# Mutating an antibody against a carboxypeptidase regulatory-like domain

The target was a carboxypeptidase regulatory-like domain-containing protein from Planctomycetaceae: MKLPHCFSTSILAGCLLLLSGCGGVSDAPTLVVVKGKVTLDGQPLETGNVLFVPIDGKGRADAGPVVKGEYELKCTAGEKRVEITSQVEADKPAADGLPDYKSRIPAKYNRATTLTATVKSSAENTIDFAVTSK

The starting antibody Fv, numbered sequentially along each chain, was: VH: QVQLVQSGAEVRKPGASVKVSCKASGDTFRFAYDSWVRQAPGQGLEWMGGILLVTGIANYAQAFQGRVTITANESTSTAYMELSSLRSEDTAIYYCARLLINEYAFDYWGAGTLVTVSS VL: DIQMTQSPSTLSASIGDRVTITCRASEGIDSDLAWYQQKPGKAPKLLIYKASTLQSGAPSRFSGSGSGTDFTLTISSLQPDDFATYYCQQSYKFPFTFGGGTKLEIK

The two are predicted to dock like this:
Amino acid sequence: MKLPHCFSTSILAGCLLLLSGCGGVSDAPTLVVVKGKVTLDGQPLETGNVLFVPIDGKGRADAGPVVKGEYELKCTAGEKRVEITSQVEADKPAADGLPDYKSRIPAKYNRATTLTATVKSSAENTIDFAVTSK
Amino acid sequence: QVQLVQSGAEVRKPGASVKVSCKASGDTFRFAYDSWVRQAPGQGLEWMGGILLVTGIANYAQAFQGRVTITANESTSTAYMELSSLRSEDTAIYYCARLLINEYAFDYWGAGTLVTVSS
Amino acid sequence: DIQMTQSPSTLSASIGDRVTITCRASEGIDSDLAWYQQKPGKAPKLLIYKASTLQSGAPSRFSGSGSGTDFTLTISSLQPDDFATYYCQQSYKFPFTFGGGTKLEIK
Repeated sequence: MKLPHCFSTSILAGCLLLLSGCGGVSDAPTLVVVKGKVTLDGQPLETGNVLFVPIDGKGRADAGPVVKGEYELKCTAGEKRVEITSQVEADKPAADGLPDYKSRIPAKYNRATTLTATVKSSAENTIDFAVTSK
Repeated sequence: QVQLVQSGAEVRKPGASVKVSCKASGDTFRFAYDSWVRQAPGQGLEWMGGILLVTGIANYAQAFQGRVTITANESTSTAYMELSSLRSEDTAIYYCARLLINEYAFDYWGAGTLVTVSS
Repeated sequence: DIQMTQSPSTLSASIGDRVTITCRASEGIDSDLAWYQQKPGKAPKLLIYKASTLQSGAPSRFSGSGSGTDFTLTISSLQPDDFATYYCQQSYKFPFTFGGGTKLEIK
């Protein structure tokens, strides 16, 4: 019982991780996972999309599908403008003969959105959205 | 099916500007970047910049910063690229291409617009 | 800017050969890499996106692999239609940069 230092392997692994972290000189922004729930009128949004757009204009936008009221995407940390869309095929085709679509989500949650999100670089990001059809 | 239709070939003198258009047909997509990629004779592909259709915010490659302006008109489904202070090394085919955000790849390409810069 | 280095720049091969083209990013790009085929006088055509997803309508003999910095395009059995120039391209961050291209020629 004289060698409680048997976790020296853990310390060496920790030291290697620390050294790797100290040697990480990449300027590239790290993509982090964001997930959450989306409801429409209090019910899970069965299908749709969530779009995150950097408010500062300095990065790519990222998107993820909503499936059974849940979404997941990867993006950089920072402040995001958020668009939520959900479309269903309309009964009539468009004038060009292709399928036409009708939105279930009002413009105030997409093209005229005021929704925002703060994505943290080192924390789990669970961000929920509750939207209404009106 | 999206089709990207570009304006016709252009001839310019050094120091002039050129504006190339790219009209999308059959398209209601907002989650996309409309980008411009050029290819000089016998050379590779060079990304110049792109505009996020949902916001109208453009991003440019540093080599073209200050000389290129990319805009879009949503009501006509048309994107534009204007390149100023033209030089002979700007002679190239200029492609418009659409990058869909879910794929993050250029799925749709125009046929290209030849811009010739000569005295 | 993320530099994309393709190799080889030119590759000679025979019909039926297995062909491998590589692309290396100067920094990690996750899986945000696409492969394009271009024939003379034509616009590029998307083959592979997200490093390994085959584009609808692309032949199944094309496959992509890799993540992070090292990526590979493979043609399992070369066909006459495959003689073209191939480009990789990253979409991880602006500017979206292309590799220098690989010209695939008939031996």

All structures and binding outcomes here were computed, and none was measured.

1. The first candidate was VH T55E, in CDR-H2, where the threonine only grazed target V53 and R81. Predicted binding was unchanged, so the starting design remained the reference. The glutamate packed against V53 and formed a salt bridge with R81, but it also sat near the target's negatively charged E83, which lost its bridge to VH R30. The gains and costs may have cancelled.

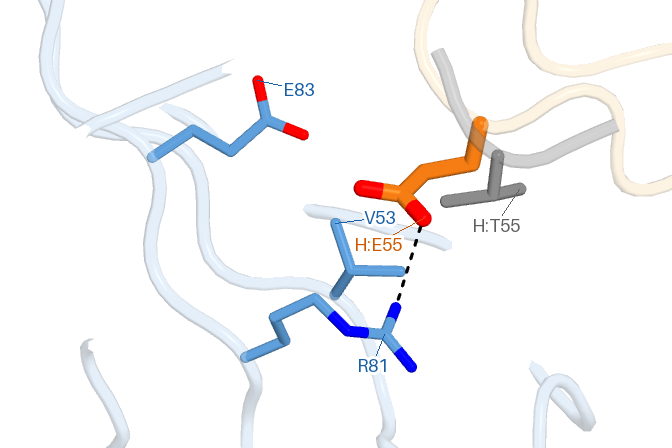
VH T55E beside target V53, R81 and E83, with the old side chain in gray, the new one in orange and target residues in blue. Each close-up shows one of several predicted models, with close polar atoms joined by dashes; the description keeps to bonds found in a majority of the models.

2. Next door, VH V54T replaced a valine that rested on target L51 and E83. This candidate came out ahead in the prediction and became the reference. Threonine kept those contacts and VH L52 settled against target A61, although VH R30 lost its salt bridge to E83. Threonine is shaped like valine but carries a hydroxyl, which probably suits a site bordered by both a leucine and an acid.

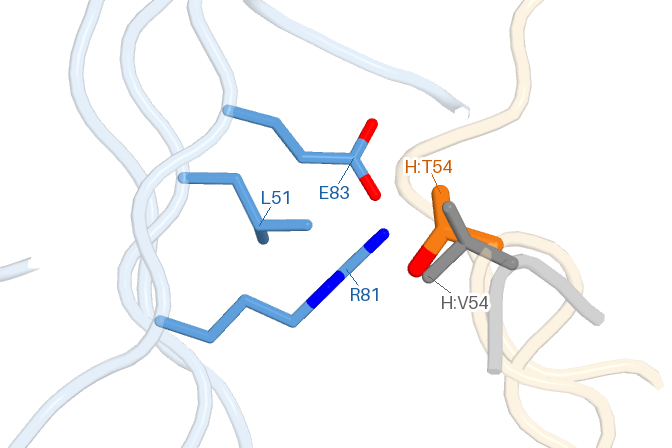
VH V54T with target L51, R81 and E83.

3. In CDR-L3, VL Y92F removed the hydroxyl from a tyrosine that packed on target P29 and L31 and hydrogen-bonded to the P29 backbone. The prediction came out level, and the tyrosine stayed. Phenylalanine preserved the packing without the bond, suggesting that the bond added little.

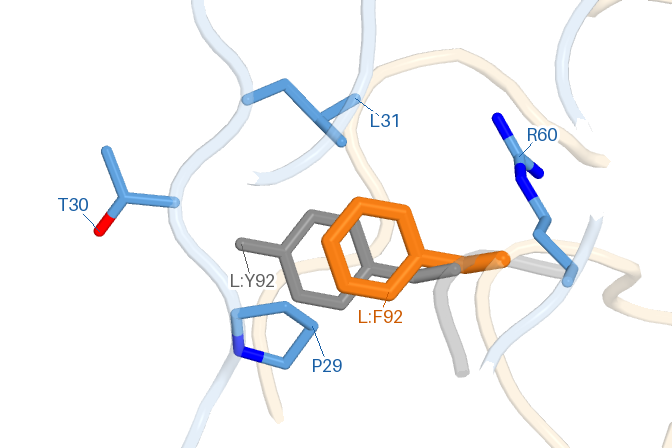
VL Y92F with target P29, T30, L31 and R60.

4. VL D30R reversed a charge in CDR-L1, where the reference's aspartate just brushed target L31. Predicted binding was sharply reduced, and the mutation was dropped. The arginine lay against target A28 and L31 but brought its positive charge close to R60. The antibody shifted on the target, VL Y92 lost its P29 hydrogen bond and L31 packing, and VH L52 left A61. Charge repulsion was a likely contributor.

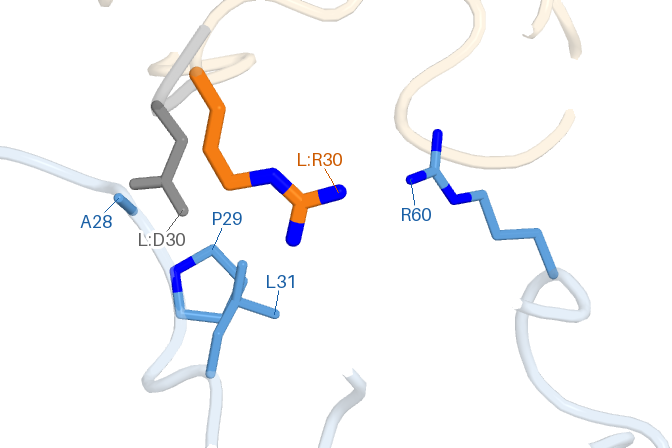
VL D30R with target A28, P29, L31 and R60.

5. VH D27G removed a CDR-H1 side chain that had no consistent contact with the target. It made no difference to predicted binding and was not kept. Glycine made no steady contact either. VH L52 and T54 lost their packing on target A61 and L51, respectively, at no apparent cost.

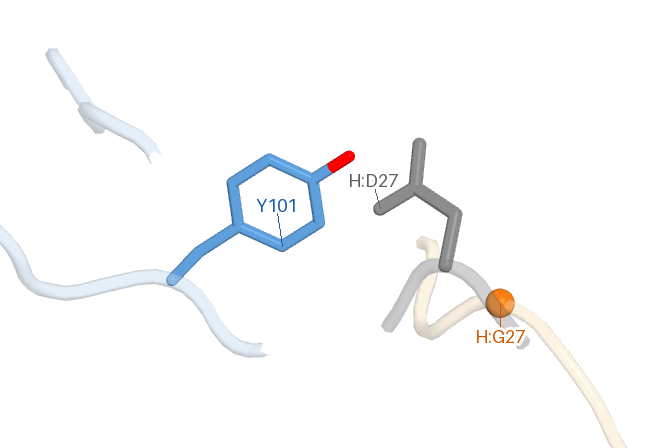
VH D27G with target Y101.

6. In CDR-H3, VH I101T replaced an isoleucine nestled against target L51, A61, D62 and A63. The candidate came out far behind in the prediction, so isoleucine was retained. Threonine lost L51 and only skimmed the rest, the antibody moved, and VH T54 also came off L51. The smaller, more polar side chain probably could not fill this largely nonpolar patch.

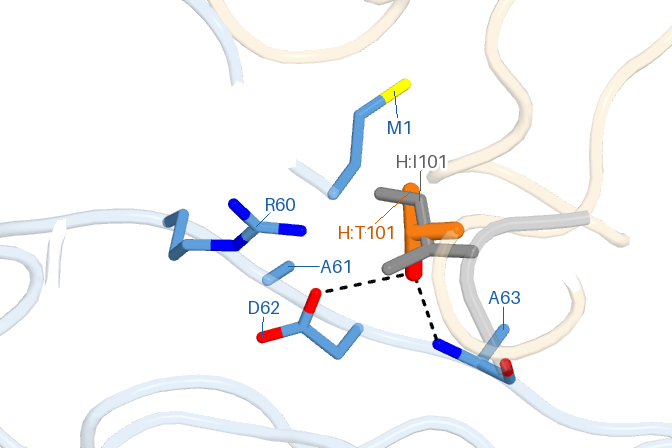
VH I101T with target M1, R60, A61, D62 and A63, with the old binder overlaid on the new pose.

7. VH F31P put proline into CDR-H1 in place of a phenylalanine spread across target N49, L51, E83 and T85. Predicted binding was improved, making this the new reference. Proline packed only on L51, which VH T54 no longer did. However, T54 gained a hydrogen bond to E83, and VH F29 came to rest on target Q87. Proline's compact, rigid ring may have set the loop in a shape that let other residues fit better.

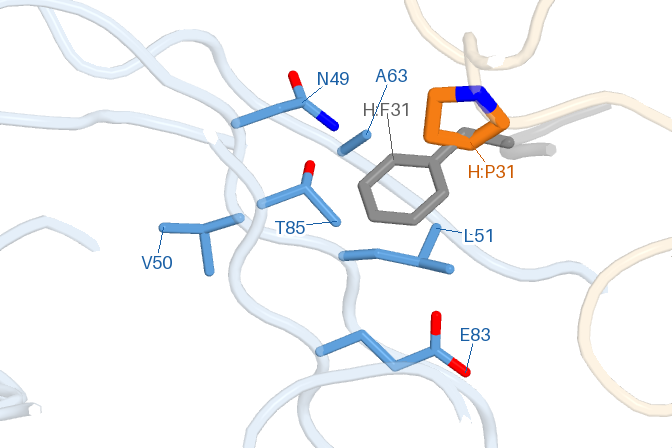
VH F31P with target N49, V50, L51, A63, E83 and T85.

8. Back in CDR-H3, VH Y104L exchanged a tyrosine that lay against target R60 and D62 and hydrogen-bonded to the A61 backbone. The candidate came out ahead in the prediction and took over as the reference. Leucine kept only the R60 packing. Elsewhere, the VL Y92 backbone gained a hydrogen bond to R60, and VH I57 left target G57. The contacts alone do not explain the gain, though a smaller side chain may fit more easily beside R60.

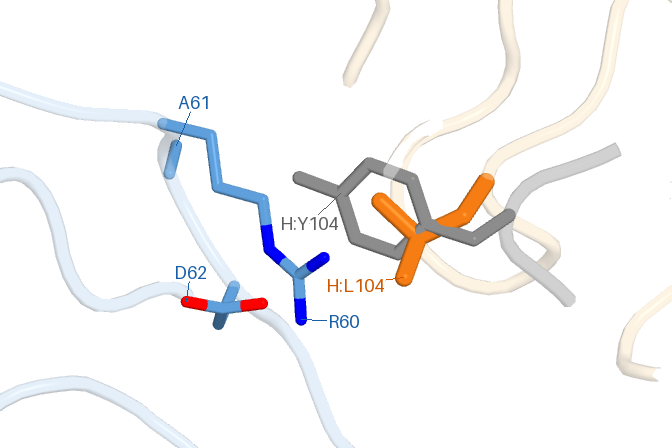
VH Y104L with target R60, A61 and D62.

9. VH N102L, in the same loop, replaced an asparagine hydrogen-bonded to target N49. Predicted binding held steady, as did the reference. Leucine packed on target A63 and G64 instead, while VH P31, L52 and I101 picked up contacts with N49, A61 and A63, respectively. The added packing seems to have roughly made up for the lost bond.

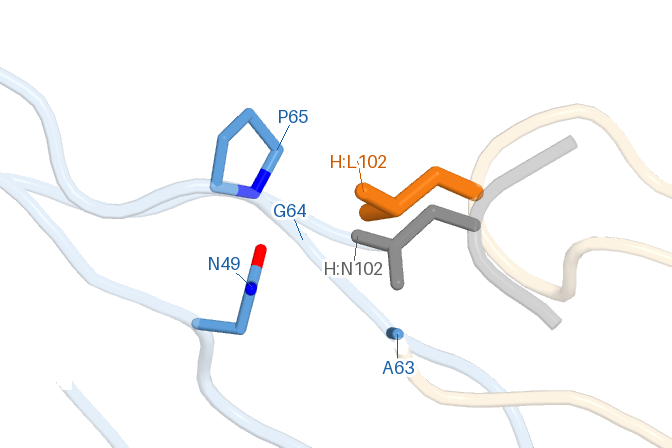
VH N102L with target N49, A63, G64 and P65.

10. VL D30L changed the CDR-L1 aspartate, which in the current reference packed on target L31 and formed a salt bridge with K74. Predicted binding was reduced, and the aspartate stayed. Leucine kept L31 but could not pair with K74. VL Y92 lost its P29 bond and L31 packing, and VL K93 its P29 packing. New contacts from VH Q3, S25 and D27 to target L98, D96 and Q87 did not compensate. With both arginine and leucine falling behind, the negative charge probably helps seat VL near K74 and R60.

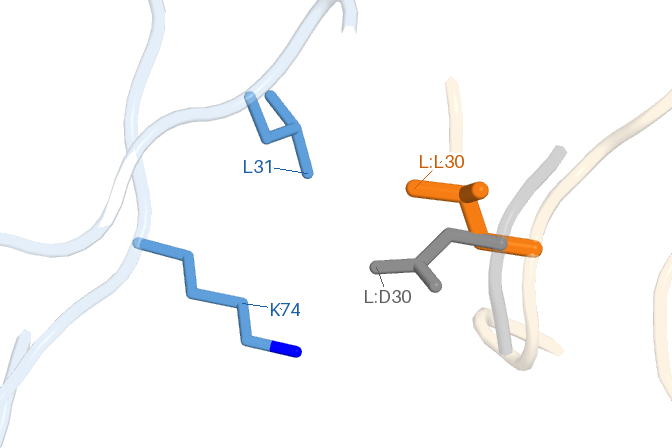
VL D30L with target L31 and K74.

11. VL Y92I replaced the tyrosine that packed on target P29 and L31, bonded to the P29 backbone and now also bonded to R60 through its own backbone. The prediction showed no real change, so the mutation was set aside. Isoleucine kept the packing without the hydrogen bonds. Taken with the phenylalanine result, this suggests that nonpolar bulk was enough here, with or without a ring.

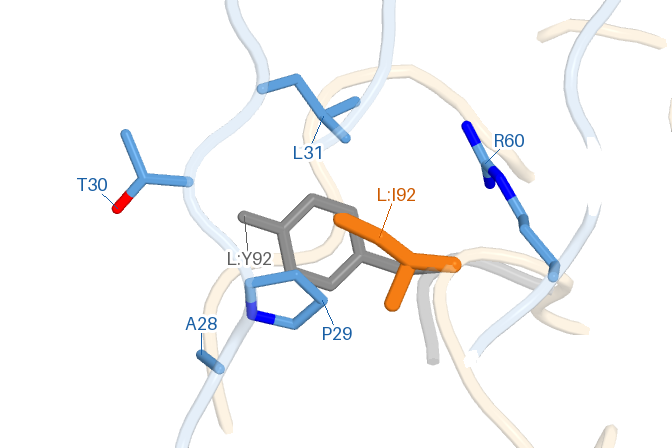
VL Y92I with target A28, P29, T30, L31 and R60.

12. VH L104Q put a polar side chain where leucine leaned on target R60. Predicted binding was unchanged, and leucine was kept. Glutamine still packed on R60 and added hydrogen bonds to D62 and the A61 backbone. VH I101 and N102 gained packing on target A63, while VL Y92 lost its backbone bond to R60. Since leucine and glutamine tied, moderate size may matter more here than polarity.

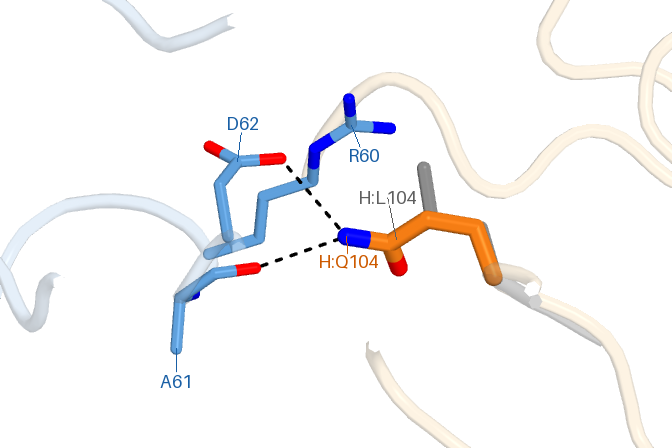
VH L104Q with target R60, A61 and D62.

13. VH P31I swapped the proline resting on target L51 for isoleucine. This one came out behind in the prediction and was not carried forward. Isoleucine packed on target N49 instead, and VH F29 lost its hold on target Q87 and Y101. Packing gained by VH L52 and I101, and a hydrogen bond from VH N102 to the target's G64 backbone, did not offset this. Proline outperformed both phenylalanine and isoleucine, plausibly because it positioned F29.

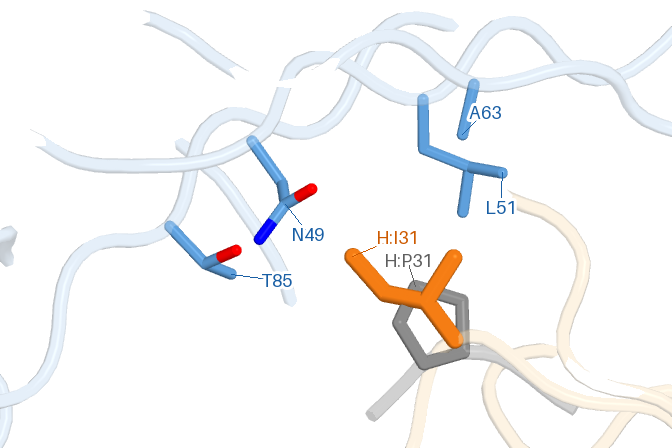
VH P31I with target N49, L51, A63 and T85.

14. In CDR-L3, VL K93N shortened a lysine that packed on target P29 and hydrogen-bonded to the target's D27 backbone. The candidate tied with the reference in the prediction, so lysine remained. Asparagine gave up the bond but packed on both A28 and P29, while VL E27 bonded to target S26 and VH L52 regained A61. The positive charge appeared dispensable.

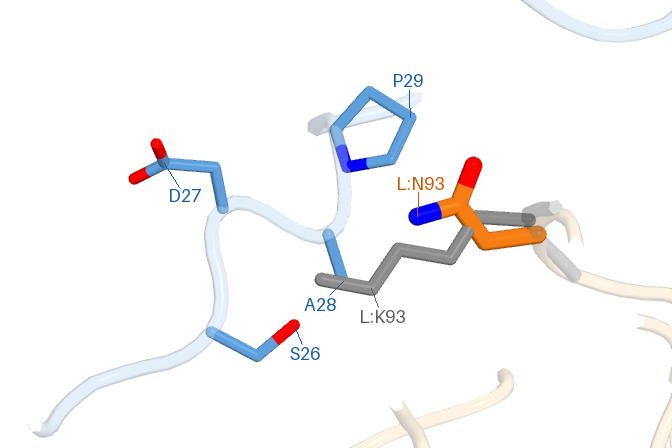
VL K93N with target S26, D27, A28 and P29.

The best design was candidate 8, carrying VH F31P/V54T/Y104L. It had a confidently modelled interface and came out far ahead of the start in the prediction.

Its sequence was: VH: QVQLVQSGAEVRKPGASVKVSCKASGDTFRPAYDSWVRQAPGQGLEWMGGILLTTGIANYAQAFQGRVTITANESTSTAYMELSSLRSEDTAIYYCARLLINELAFDYWGAGTLVTVSS VL: DIQMTQSPSTLSASIGDRVTITCRASEGIDSDLAWYQQKPGKAPKLLIYKASTLQSGAPSRFSGSGSGTDFTLTISSLQPDDFATYYCQQSYKFPFTFGGGTKLEIK

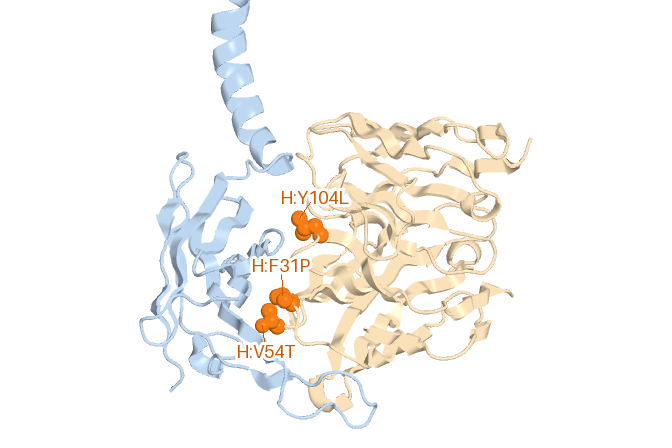
The final complex, with the target in pale blue, the binder in pale orange and the side chains that differ from the start as orange spheres.

Against this target, the predictions favor a substantial nonpolar side chain at VH 101, such as isoleucine, covering target L51, A61 and D62. They prefer proline at VH 31, with VH F29 on target Q87 and Y101, and threonine at VH 54 beside target E83. Next to target R60, a mid-sized leucine or glutamine suits VH 104. R60 also pairs with VL D32 and contacts VL S91 and F94, though those positions were never varied.

The predictions also favor aspartate at VL 30, near target K74, and nonpolar bulk at VL 92 against target P29 and L31. VH 27, 55 and 102 and VL 93 tolerated the substitutions tried. The changes to avoid are shrinking VH I101 to a polar residue, replacing VH P31 with a bulky one, and neutralizing or, above all, reversing the charge of VL D30.